Engineer: The target is the hydrogenase nickel incorporation protein HypA/HybF from Actinomycetota.

Target sequence: MTVPHRDSPGAPAPVDGNALAGPLGEVFAVDVTAAIGRCANCGLTGPVAALRVYDRAPGMVARCPGCDHVVLRLVRTPDAAWLDLTGAVSLHIQLPPAEAT

Starting binder: SPAEWFIIITNLKIEEVKGVGEFSVDLILEERHGGVERILLAKTIEATSREAFKEAFKEFLRRAQEIIRAVEAARQ

Analyst: Every structure and effect on binding described here comes from computation, not experiment.

Engineer: How would I8→V/K54→Y in the binder change its interaction with the target?

Analyst: It likely wouldn't change predicted binding, so the start remains the baseline. On the binder's first strand, valine rests against target H92 as isoleucine does. On the helix, tyrosine keeps lysine's hydrogen bond to the backbone of target E26, but loses the one to G25 and the packing against E26 and V27. Binder R32 and F57 also lose contacts, with no evident net cost.

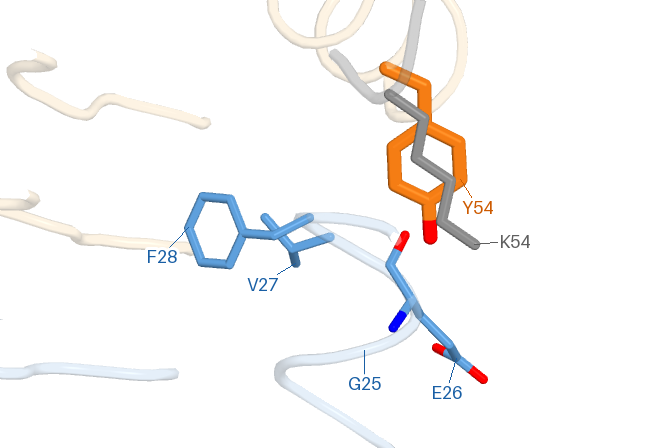
Binder edit K54→Y is shown with the old side chain gray, the new one orange, and target G25, E26, V27 and F28 blue. Throughout, dashed lines are the polar contacts of just the one model drawn; the text counts only contacts that most of the models share.

Engineer: Would F57→Q disrupt binding?

Analyst: No, it greatly enhances predicted binding, and this variant becomes the baseline. Phenylalanine at this helix position lies against target F28, A29 and V30. Glutamine still touches F28 and A29 and adds hydrogen bonds to the backbone of V27 and A29. Its amide probably satisfies backbone groups that a phenyl ring cannot, outweighing the lost packing, including that of binder I9 against target I93.

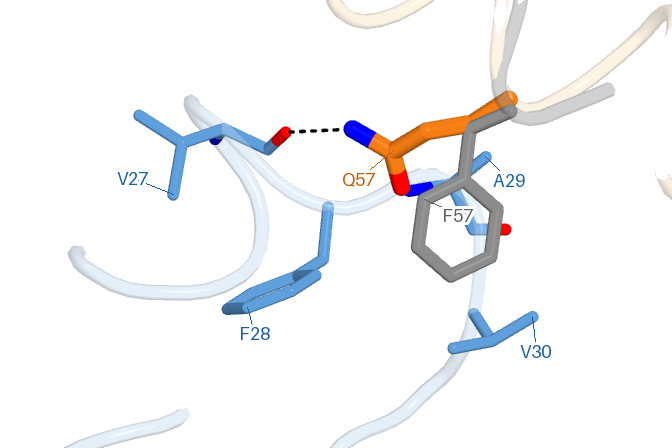
Binder edit F57→Q is shown beside target V27, F28, A29 and V30.

Engineer: I'm thinking about I7→L/T10→K. Worth it?

Analyst: Probably, yes. A gain in binding is predicted, and both first-strand edits carry forward. Leucine keeps the backbone hydrogen bond with target I93 and extends its packing from L95 to V30 and I93, plausibly fitting that hydrophobic patch better. Lysine touches target S90, as threonine does. Binder R69 and E72 also gain contacts in the target's P97–A98 stretch, while binder W5 and K54 lose some packing. Neither edit can take the credit alone.

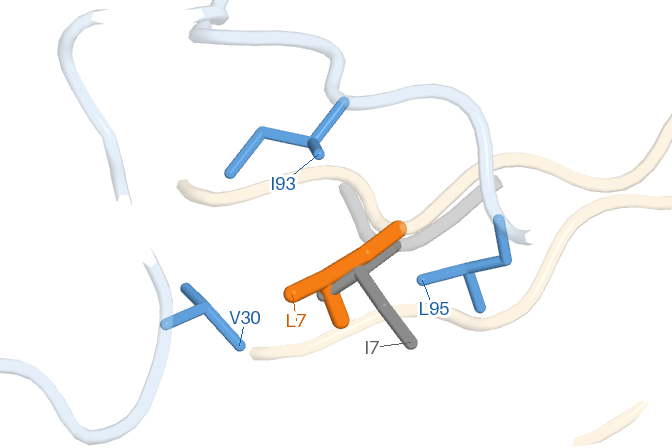
Binder edit I7→L is shown with target V30, I93 and L95.

Engineer: If R32→H were made, would binding suffer?

Analyst: No, it is expected to hold steady, and the baseline stays. Arginine, on the third strand, hydrogen-bonds to target H92, whereas histidine makes no lasting contact. That bond seems to contribute little.

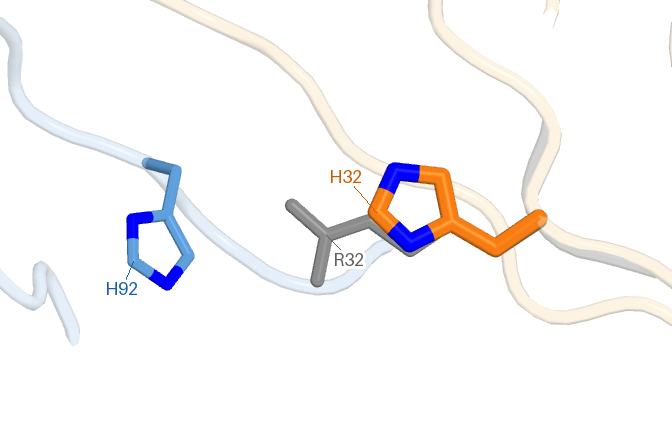
Binder edit R32→H is shown with target H92.

Engineer: How would L7→N/K54→R change the interaction?

Analyst: It would sharply weaken predicted binding, so neither edit is kept. In the baseline, binder L7 nestles against target V30, I93 and L95, while binder K54 bonds to the backbone of target G25 and touches V27. The variant cannot be placed reliably on the target, so its contacts are unknown. A polar asparagine in a hydrophobic patch is a plausible cause, though arginine may contribute.

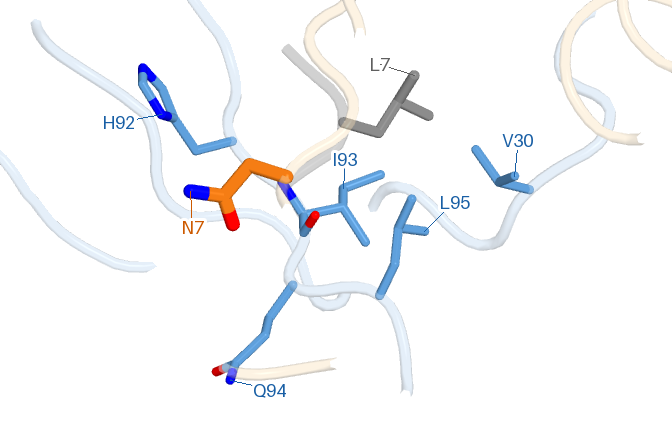
Binder edit L7→N is laid onto the baseline's pose, with target V30, H92, I93, Q94 and L95.

Engineer: Would K10→Q disrupt binding?

Analyst: No, modelled binding looks undisturbed, and the baseline keeps lysine. Both side chains lie against target S90, which suggests that this contact needs no positive charge.

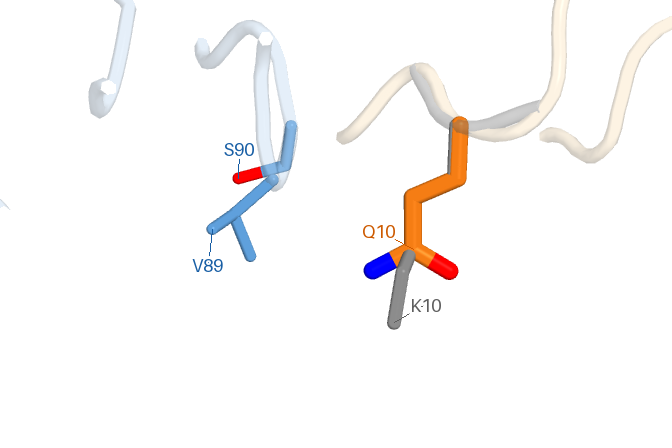
Binder edit K10→Q is shown beside target V89 and S90.

Engineer: Is Q57→I worth making?

Analyst: Probably not; binding is predicted to fall, so glutamine stays. Isoleucine touches target F28, but its side chain cannot hydrogen-bond to the backbone of V27 and A29. Binder L7 also loses target V30, and binder K54 loses target G25 and V27. With both phenylalanine and isoleucine trailing glutamine, this site appears to favor hydrogen bonding over hydrophobic packing alone.

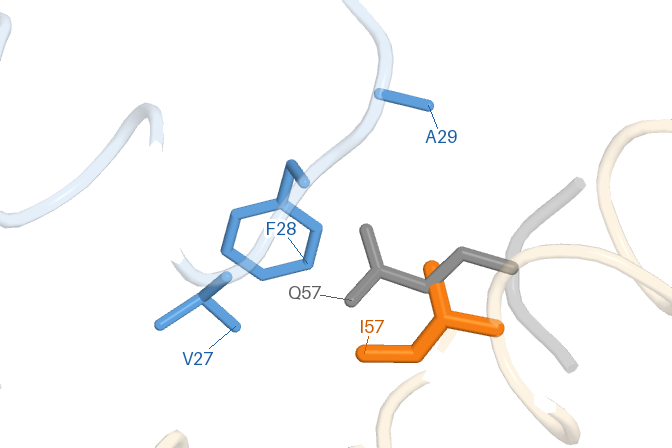
Binder edit Q57→I is shown with target V27, F28 and A29.

Engineer: Would binding suffer with K10→R?

Analyst: No, it is predicted to hold steady, leaving the baseline unchanged. Arginine meets target S90 just as lysine and glutamine do, so these long polar side chains seem interchangeable here.

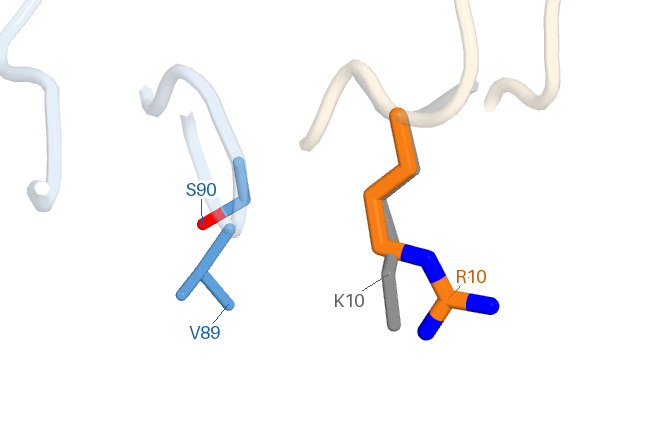
Binder edit K10→R is shown beside target V89 and S90.

Engineer: What would F53→Y/E72→L do to the interaction?

Analyst: It would weaken it greatly in the prediction, and both helix edits are dropped. Binder F53 ordinarily leans on target V27, while binder E72 contacts target P97 and A98 and bonds to the A98 backbone. No dependable bound arrangement emerges for the variant. Tyrosine adds a hydroxyl near a nonpolar contact and leucine cannot make glutamate's hydrogen bond, but the cause is unresolved.

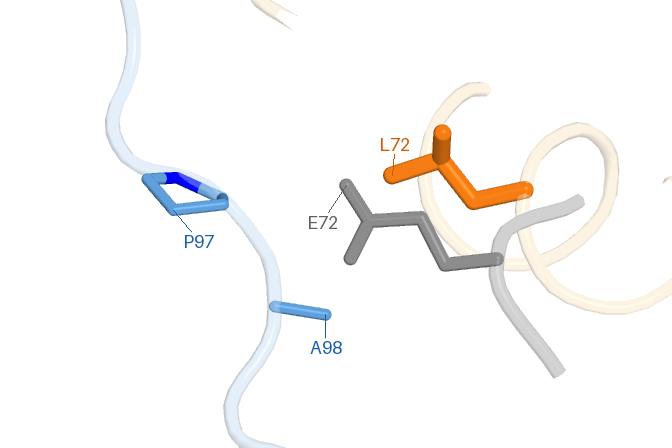
Binder edit E72→L is laid onto the baseline's pose, with target P97 and A98.

Engineer: Would E15→I disrupt binding?

Analyst: No, computed binding is about the same, and the baseline stands. On the second strand, either side chain rests against target W82, although neighboring binder E16 loses its packing with target A81. Extra hydrophobicity here brings no apparent benefit.

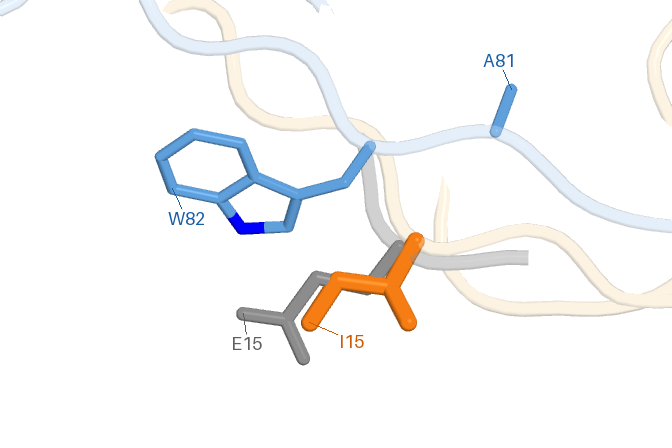
Binder edit E15→I is shown with target A81 and W82.

Engineer: I'm considering I9→E/L61→P. Worth it?

Analyst: Probably not; binding is predicted to fall steeply, so the baseline stays. Glutamate keeps isoleucine's contact with target F28 and its backbone bond with L91, but brings a charge into nonpolar surroundings. Proline only grazes target V30, where leucine packs, and binder E72 loses target P97. Burying a charge and putting proline in a helix could each be costly, and this variant cannot separate them.

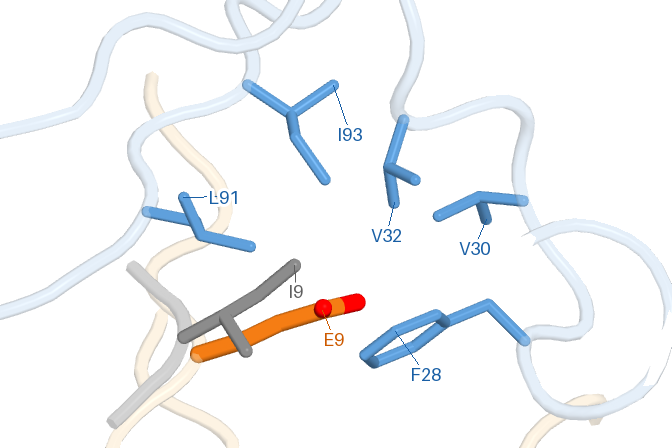
Binder edit I9→E is shown among target F28, V30, V32, L91 and I93.

Engineer: If E16→D/R69→K were made, would binding suffer?

Analyst: No, it is expected to hold steady, and neither edit carries forward. The shorter aspartate loses packing against target A81 but retains the backbone hydrogen bond, probably the more important link. On the helix, lysine touches target A98 as arginine does. Both edits preserve charge.

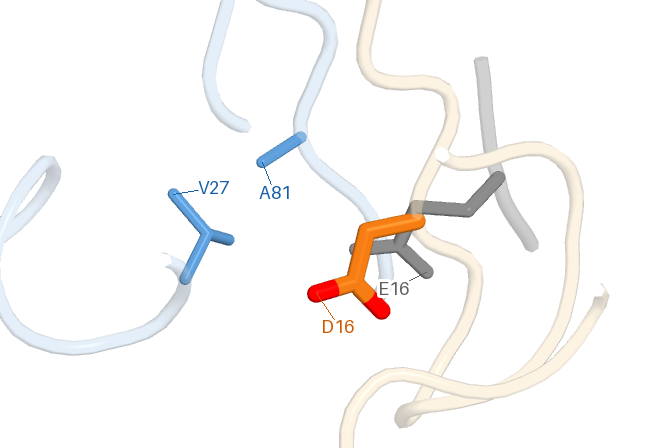
Binder edit E16→D is shown with target V27 and A81.

Engineer: How would E72→F change the interaction?

Analyst: It likely wouldn't change predicted binding, so glutamate remains. Phenylalanine keeps the contact with target P97 but gives up the packing and hydrogen bond at A98. New contacts, binder W5 with target P97 and binder I68 with target L95, may compensate. That hydrogen bond therefore looks dispensable, and its loss alone is unlikely to explain F53→Y/E72→L.

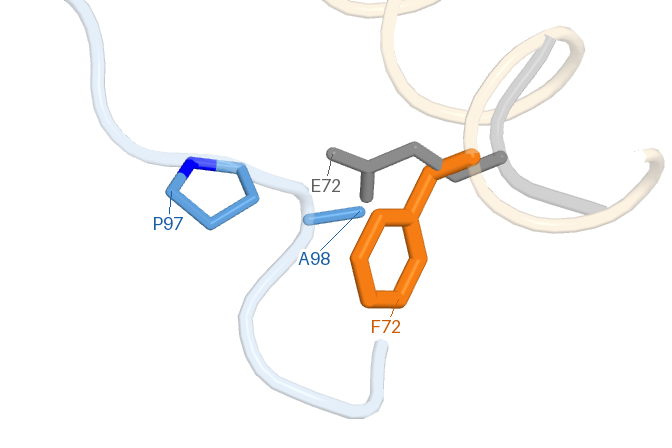
Binder edit E72→F is shown beside target P97 and A98.

Engineer: Would L12→V/G19→H disrupt binding?

Analyst: No, it enhances predicted binding, and both loop edits enter the baseline. Valine keeps leucine's contacts with target F28 and L85 but no longer reaches L83. Position 19 has no stable target contact as either glycine or histidine. Elsewhere, binder I14 gains target F28, and binder R50 gains a salt bridge with target E26 and packing against V27, while binder I9 and E16 lose some packing. The smaller valine may let the interface settle differently, but an indirect effect of histidine is also possible.

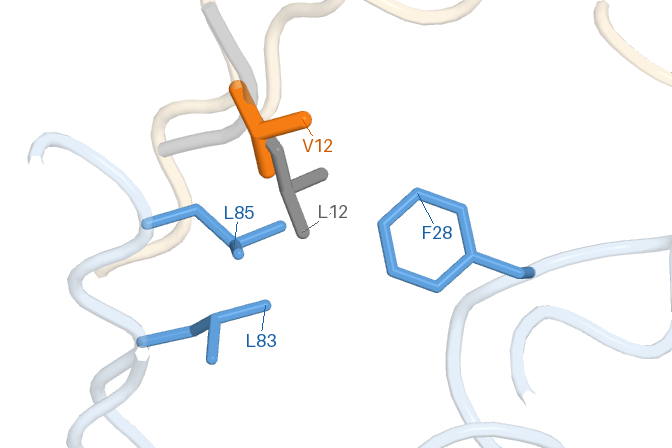
Binder edit L12→V is shown with target F28, L83 and L85.

Engineer: Would W5→Y/I14→E be worthwhile?

Analyst: Probably not; weaker binding is predicted, and the baseline is retained. On the first strand, tyrosine preserves the backbone bond with target L95 and adds contact with P97. On the second, isoleucine lies against target V27, F28 and L83 and bonds to the L83 backbone, whereas glutamate holds none of these. Binder V12 loses its packing and binder E16 its backbone bond, though binder N11 picks up target L85 and T86. A charge at this hydrophobic site is the likelier culprit, but it is not tested alone.

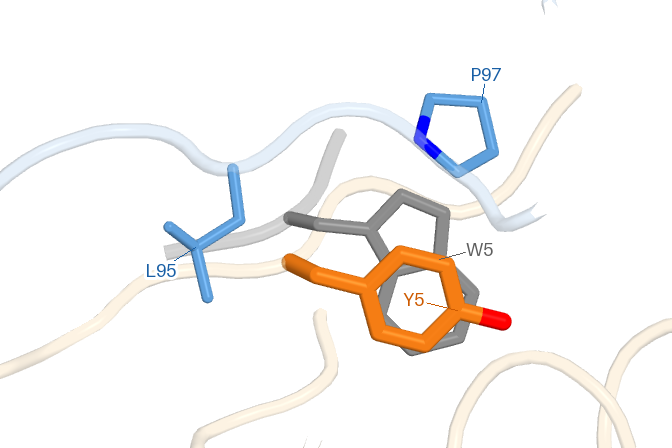
Binder edit W5→Y is shown beside target L95 and P97.

Engineer: If W5→V/V12→L were made, would binding suffer?

Analyst: Yes, predicted binding would suffer, so neither edit is kept. Valine at position 5 retains tryptophan's backbone bond with target L95. Leucine at 12 regains target L83, and target F28 again touches binder I9 in place of I14. This reverses part of the shift seen with L12→V/G19→H and is consistent with a preference for valine at 12, although removing tryptophan could also matter.

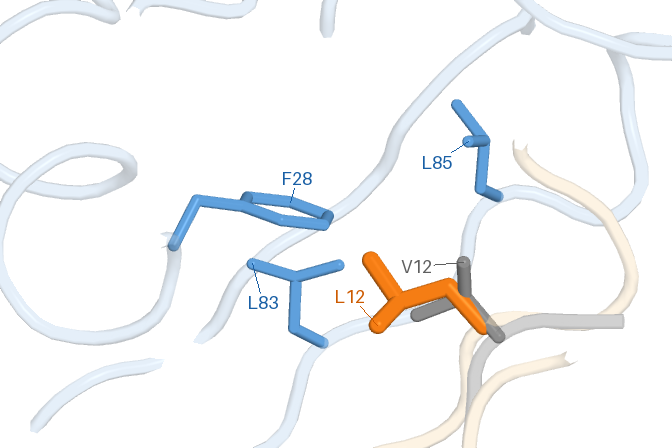
Binder edit V12→L is shown with target F28, L83 and L85.

Engineer: Which design is best overall?

Analyst: The baseline carrying I7→L/T10→K/L12→V/G19→H/F57→Q. It is predicted to bind far better than the start, and its interface is modelled with confidence.

Its sequence is: SPAEWFLIIKNVKIEEVKHVGEFSVDLILEERHGGVERILLAKTIEATSREAFKEAQKEFLRRAQEIIRAVEAARQ

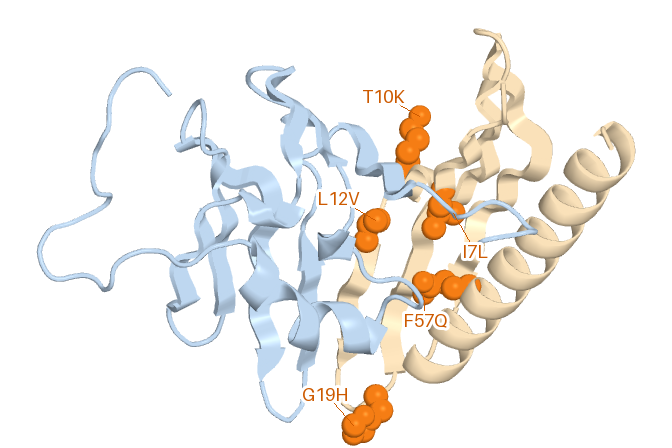
The whole final complex is shown with the target pale blue, the binder pale orange, and side chains that differ from the start as orange spheres.

Engineer: What does this target want from a binder?

Analyst: The predictions favor two strands that pair with the target's backbone: binder positions 5, 7 and 9 with target L95, I93 and L91, and binder 14 and 16 with target L83 and A81. Around them they favor hydrophobic side chains, with binder L7 against target V30, I93 and L95, binder V12 and I14 around target F28, and binder L61 against target V30. Those preferences are inferred from paired edits. The clearest single preference is glutamine at binder 57, whose amide bonds to the backbone of target V27 and A29.

Binder positions 10, 15 and 32 tolerate the single edits tried, and 72 accepts phenylalanine. The paired results argue against polar or charged side chains at binder 7, 9 and 14, proline in the helix at 61, and the combinations F53→Y/E72→L and W5→V/V12→L.